A binder for the putative beta-lactamase-inhibitor-like PepSY-like domain-containing protein from Sphingobacterium faced a mixed chemical problem. The site combined aromatic side chains on strands with loops carrying greasy residues, lysines and exposed backbone. Covering it meant shielding nonpolar surface from water without stranding polar groups. All structures and binding effects described here were computed, not measured.

The target sequence: MVSNRNFPKAKKVDWELKGNVYEAEFETGLFGIDQEAWFQHNGKLLRYKTEINKRELPKSVLNRVKRDFPGYRIEDAKKITAEQKVSYAFEVKSRKEEWKLVLDPQGNVLTKVRD

The starting design, a 94-residue minibinder: MKLSEKIKLIREIFKEMAGMPVEELESFAEEKKDEWAEKVSEKLRPLIIALFINMLEFAKELKEYGMPSDEYIEKFVEVLQEFLKENEKKLLAQ

The two are predicted to dock like this:
């Protein structure tokens, strides 16, 4: 039985119009998983980004990180869906350097930026 | 669609999701989201999509923690209903 103290309450969606794109920020689930979604003003979903645990990254993505960034920590993983295409954004960090990466589900590097 | 009808649909859809295998959840939620989004105004479509994202996450958590009891299901339904009510009120007040 889940206690009432741990049970989520209804959350406000933060709506913001930026140009022709309507942005929504909200939390979902028992643990407050961060979501960002972008809509055309007609309601069409353009892009949606959800916080994920690094354990949810595809094996091919994890293997690519192990190969290219051995010993680095993965942080701030997100799943990005746009027009039925999926990608994964996250940071890889060592003591001395940080990189922001976006990979596709097959482990191909889409973007790679040193912080 | 009236608010009472939306609330009834949340209960029906979420209960069905609670009873299905986890690998079927995303396609089912996508189908029901698309059906519902077509029946509401363009102003409310983003909220319906956000509702289904929340509904899907709750259903995944229900299965991950092995909590299929009617008590848990009803608590999640209450949160989903309040999510809809609070955000619908704000969107319509603009």
């Amino acid at each position: 039985m889940v206690s009432n103290r741990n049970f989520p309450k209804a959350k406000k969606v933060d709506w913001e119009l930026k140009g022709n794109v309507y942005e929504a920020e909200f939390e979902t689930g028992l643990f407050g998983i961060d979501q960002e979604a972008w809509f055309q003003h007609n309601g069409k979903l353009l892009r949606y980004k959800t916080e994920i645990n690094k354990r949810e990254l595809p094996k091919s993505v994890l293997n690519r990180v192990k190969r290219d960034f051995p010993g680095y920590r993965i942080e701030d993983a997100k799943k990005i869906t746009a027009e039925q295409k999926v990608s994964y954004a996250f940071e890889v960090k060592s003591r001395k350097e940080e990189w922001k990466l976006v990979l596709d589900p097959q482990g191909n590097v889409l973007t790679k930026v040193r912080d | 669609m009236k608010l009472s009808e939306k609330i009834k649909l949340i209960r029906e859809i979420f209960k069905e999701m609670a009873g299905m295998p986890v690998e079927e959840l995303e396609s089912f939620a996508e189908e029901k989201k698309d059906e519902w989004a077509e029946k509401v105004s363009e102003k409310l479509r983003p909220l319906i999509i956000a509702l289904f994202i929340n509904m899907l996450e709750f259903a995944k958590e229900l299965k991950e923690y092995g909590m299929p009891s009617d008590e848990y299901i009803e608590k999640f339904v209450e949160v989903l209903q309040e999510f809809l009510k609070e955000n619908e009120k704000k969107l319509l007040a603009q």

The binder met the target with its third and fourth helices. Each trial altered the running best, initially this starting design.

The first trial made I49→V, and the variant's predicted affinity was far lower than that of the running best. I49, on helix 3, had rested against target F39 and L45. Valine is shorter by just one carbon, yet no reliable bound arrangement emerged, suggesting that this hydrophobic contact needed isoleucine's full reach.

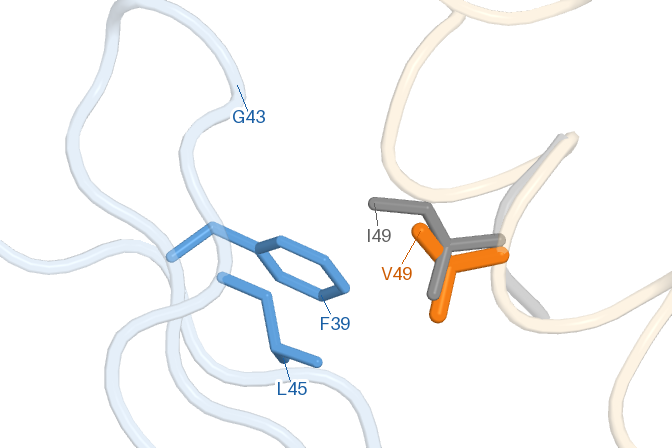
I49→V overlaid on the earlier pose near target F39 and L45, with the old side chain gray, the new one orange and target residues blue. Only one of the repeated predictions is pictured each time, with dashes for its possible hydrogen bonds; the text follows the consensus of the predictions, so the two can differ.

I53→K + E61→F + N87→W, when placed in the running best, shifted predicted binding sharply for the worse. The variant could not be docked with confidence. I53 had lain against target F26, Q35 and Y48, while E61 had hydrogen-bonded to the backbone of target L30, and N87 to that of target K11 and V13. Burying a charge among aromatics or losing those hydrogen bonds could each have been costly.

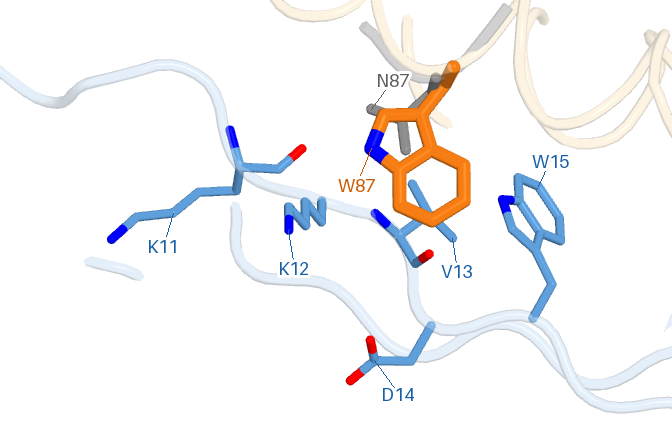
N87→W overlaid on the earlier pose beside target K11, V13 and W15.

Against the target, A50→I + Y65→L + K90→R made for a far better binder in the model. A50, on helix 3, had touched only target F26, whereas isoleucine reached V13, W15 and F39 as well. L65 gave up the tyrosine's contact with target F31, and R90 settled against target K12 despite their like charges. Filling hydrophobic space at position 50 was the likeliest benefit, though no variant isolated it. All three mutations were carried forward.

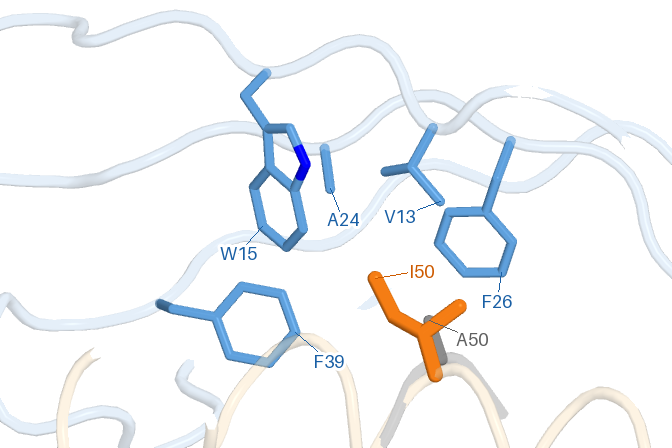
A50→I among target V13, W15, F26 and F39.

In the R45→A + K75→D + F76→L variant, the modelled bond with the target was much weaker than in the running best. No dependable pose was found. Alanine could not reproduce R45's hydrogen bond to the backbone of target N42. On helix 4, K75 had touched target N4 and F7, and F76 had touched target F7 and L30, so shorter side chains may have loosened that end too.

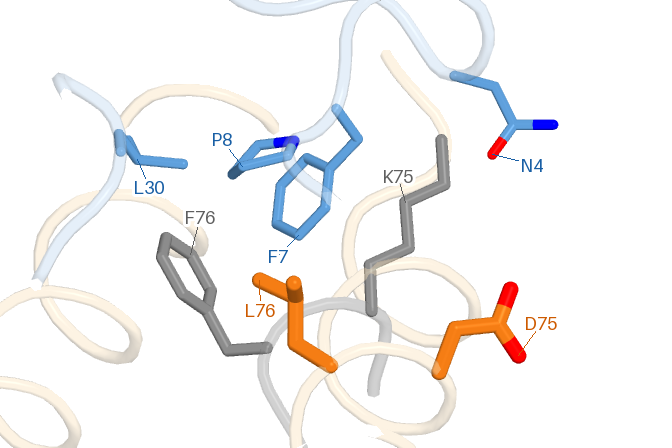
K75→D + F76→L overlaid on the earlier pose near target N4, F7 and L30.

Seemingly, the E57→Q variant's computed affinity was higher than that of the running best. Both side chains lay against target T28, G29 and I33. Glutamine keeps glutamate's shape without its charge, so it probably paid less for shedding water on this uncharged patch. The mutation was kept.

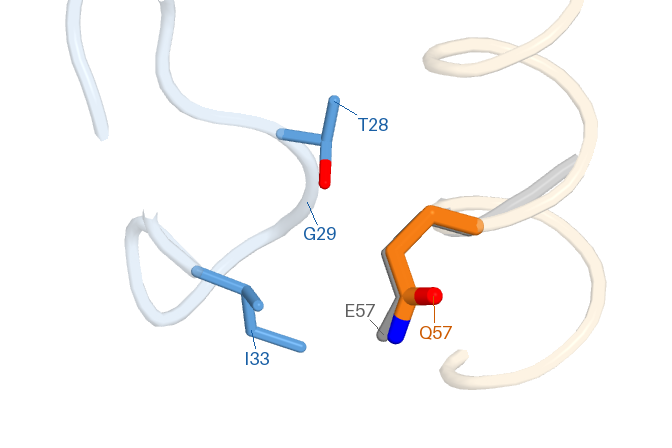
E57→Q beside target T28, G29 and I33.

I53→M, placed in the running best, shifted predicted binding favorably. Methionine touched the same target rings, F26 and Y48, so the gain did not come from new partners. Its flexible, unbranched chain and polarizable sulfur may have fitted them more closely. M53 joined the running best.

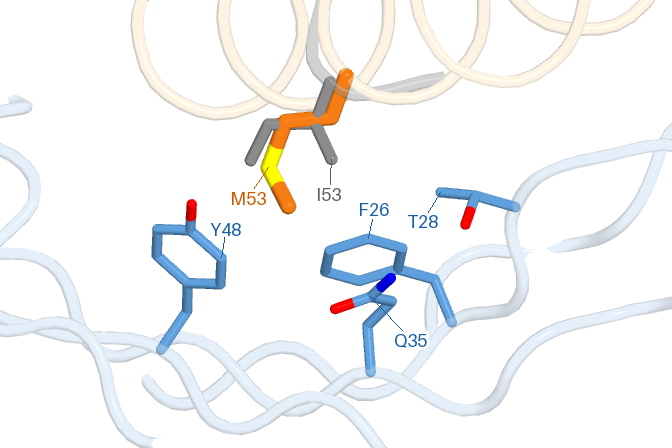
I53→M against target F26 and Y48.

The combination I49→V + F58→T + R90→E made for a far worse predicted binder. Its placement on the target was uncertain. Glutamate might have complemented target K12, but threonine removed a ring that had covered target P8, G29 and L30. Valine at 49 had also been damaging alone, so this trial said little about the other two mutations.

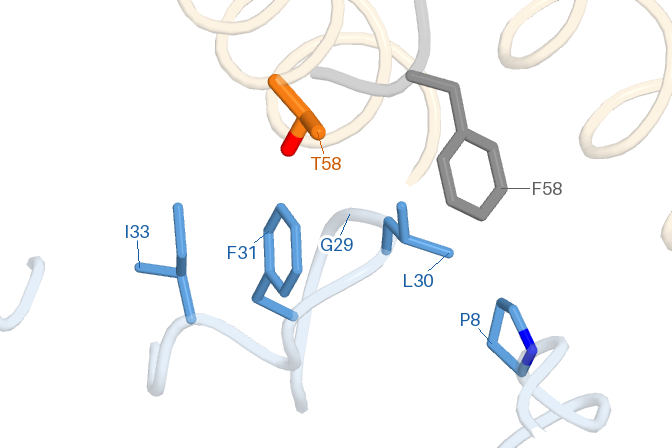
F58→T overlaid on the earlier pose near target P8, G29 and L30.

In the N54→Q variant, the modelled bond was about as strong as in the running best. The longer amide on helix 3 kept the contact with target T28 and the hydrogen bond to G29's backbone, and added one to the backbone of target E27. A new hydrogen bond often just replaces one to water, which may explain the tie. N54 stayed.

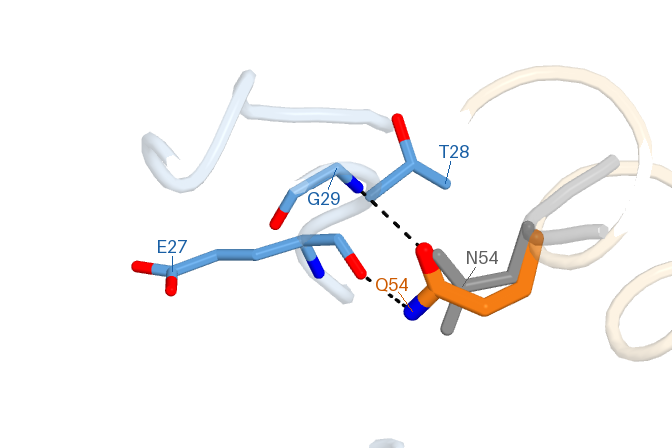
N54→Q alongside target E27, T28 and G29.

With R45→H, predicted affinity fell far below that of the running best. Arginine had hydrogen-bonded to the backbone of target N42, which histidine only grazed. The binder shifted, its E42 leaving target N42 and its P46 leaving target W15 and G43. The long arginine apparently anchored this end of helix 3.

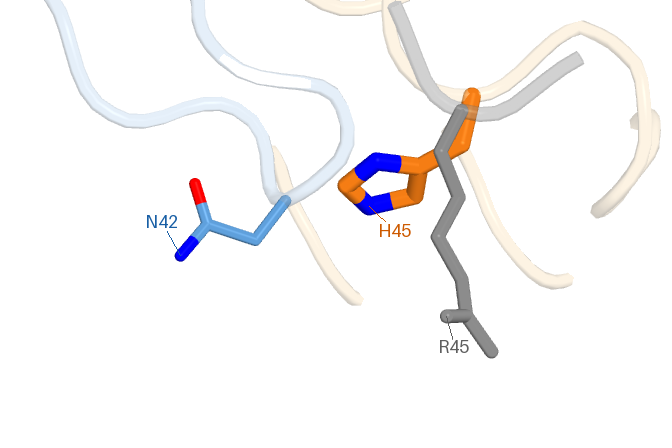
R45→H near target N42, with the old binder overlaid on the new pose.

E38→S left predicted binding about where it was. Neither side chain at this helix 2 position made lasting contact with the target, which probably explained the indifference. The mutation was not retained.

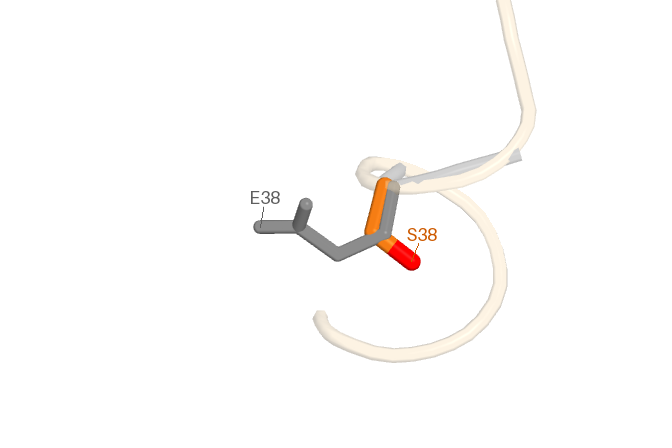
E38→S, with no target residue close enough to be drawn.

Against the target, L47→F + E61→Y + Y72→H made for a much worse binder in the model. No trustworthy pose emerged. L47 had only brushed target V13 and W15, and Y72 target M1, V2 and F7, but E61 had hydrogen-bonded to the backbone of target L30. Both trials that put a ring at 61 fared badly, though each carried other mutations.

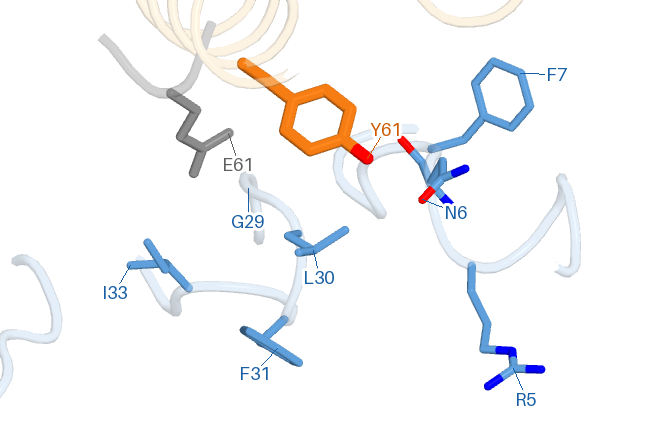
E61→Y near target G29, L30 and F31.

In the I50→M + M53→F + R90→W variant, the computed bond was far weaker than in the running best. M50 no longer reached target V13, F53 added target Q35, and W90 traded target K12 for W15 and Y22. Binder E26 gained a salt bridge to target K79, but binder F83 and N87 lost hold of target K11, and binder P46 of target W15. The bulkier residues may have bought new contacts at the expense of a better fit.

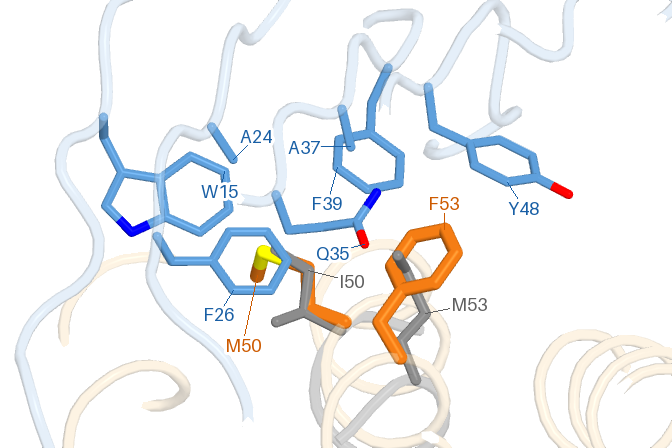
I50→M + M53→F among target W15, F26, F39 and Y48.

The Y72→F variant's predicted affinity was lower than that of the running best. On helix 4, tyrosine had lightly touched target M1, V2 and F7, whereas phenylalanine pressed on F7 alone. The contacts did not readily explain the loss, although the hydroxyl may have suited this edge of the interface.

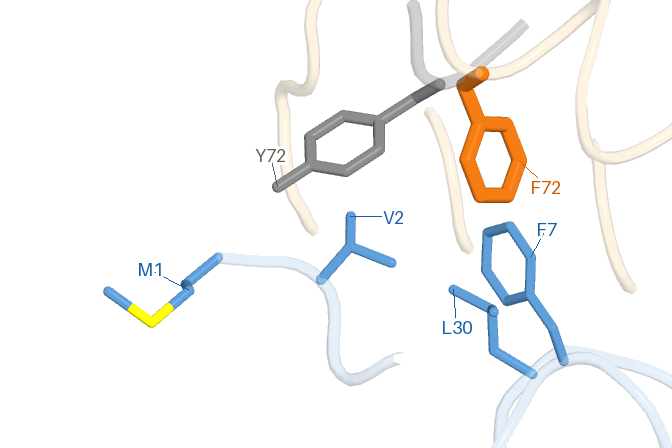
Y72→F near target M1, V2 and F7.

F58→R + F76→P + L91→A, placed in the running best, shifted predicted binding steeply downward. The model could not settle on a complex. L91 had scarcely reached target W15, but the two phenylalanines had together covered target F7, P8, G29 and L30. Arginine brought charge to that nonpolar patch, and proline could have disrupted helix 4, so either might have been responsible.

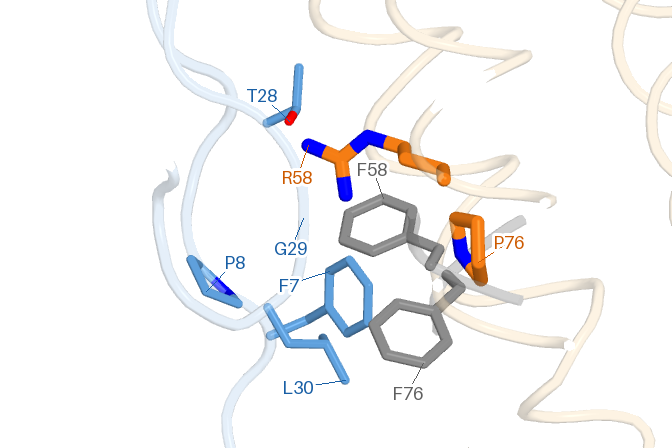
F58→R + F76→P overlaid on the earlier pose near target F7, P8 and L30.

E42→K made for an essentially unchanged binder in the prediction. Both side chains, on helix 3, leaned on target N42, suggesting that this contact with a neutral amide cared little about the sign of the charge. E42 remained.

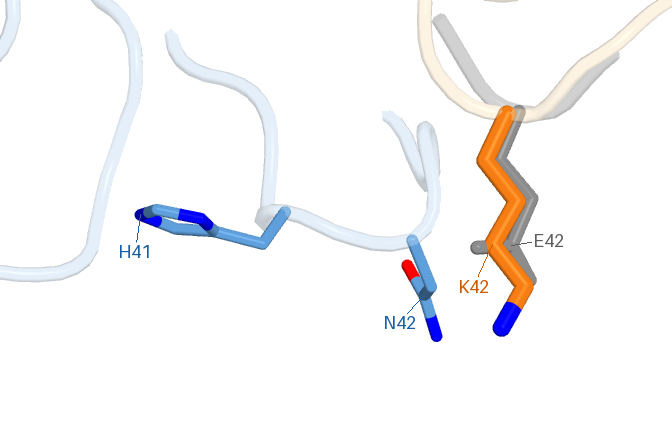
E42→K beside target H41 and N42.

In the K75→E variant, the modelled bond was roughly as strong as in the running best. Glutamate lost lysine's hydrogen bond to target N4 but still touched N4 and F7. Binder M67 gained contact with target F7 as binder V79 lost it, so these changes may have cancelled. K75 was kept.

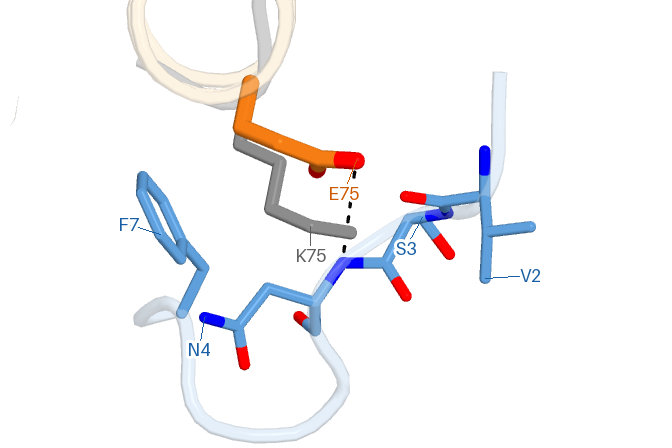
K75→E next to target N4 and F7.

The best design overall carried A50→I + I53→M + E57→Q + Y65→L + K90→R. It had a confidently modelled interface and was predicted to bind far better than the starting design.

Its sequence: MKLSEKIKLIREIFKEMAGMPVEELESFAEEKKDEWAEKVSEKLRPLIIILFMNMLQFAKELKELGMPSDEYIEKFVEVLQEFLKENEKRLLAQ

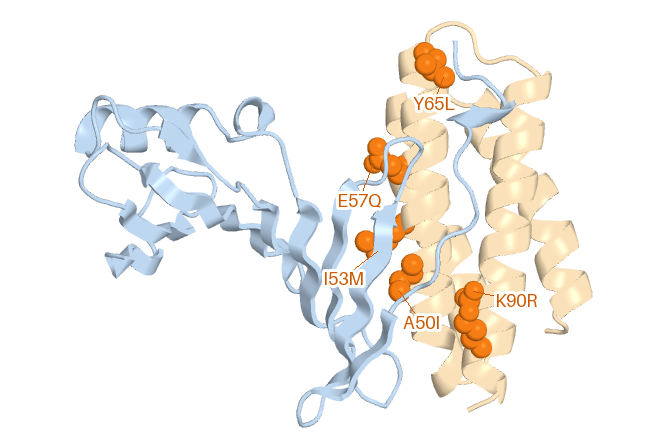
The final complex, with the target pale blue, the binder pale orange and side chains that differ from the start as orange spheres.

For this target, the predictions favored a closely fitted hydrophobic core on helix 3: isoleucine at binder position 49 against target F39 and L45, methionine at 53 against target F26 and Y48, and probably isoleucine at 50 reaching target V13 and W15. Around that core they favored a long arginine at 45 for the backbone of target N42 and a neutral glutamine at 57. Binder F58 and F76 covered the target's nonpolar loops, and E61 and N87 bonded to its backbone, but these were only changed in combinations, so their importance remained an inference. Binder positions 38, 42, 54 and 75 tolerated the polar swaps tried. The predictions argued against shortening 49 or 45 and against removing the hydroxyl of Y72, and, less certainly, against charged or aromatic residues at 53.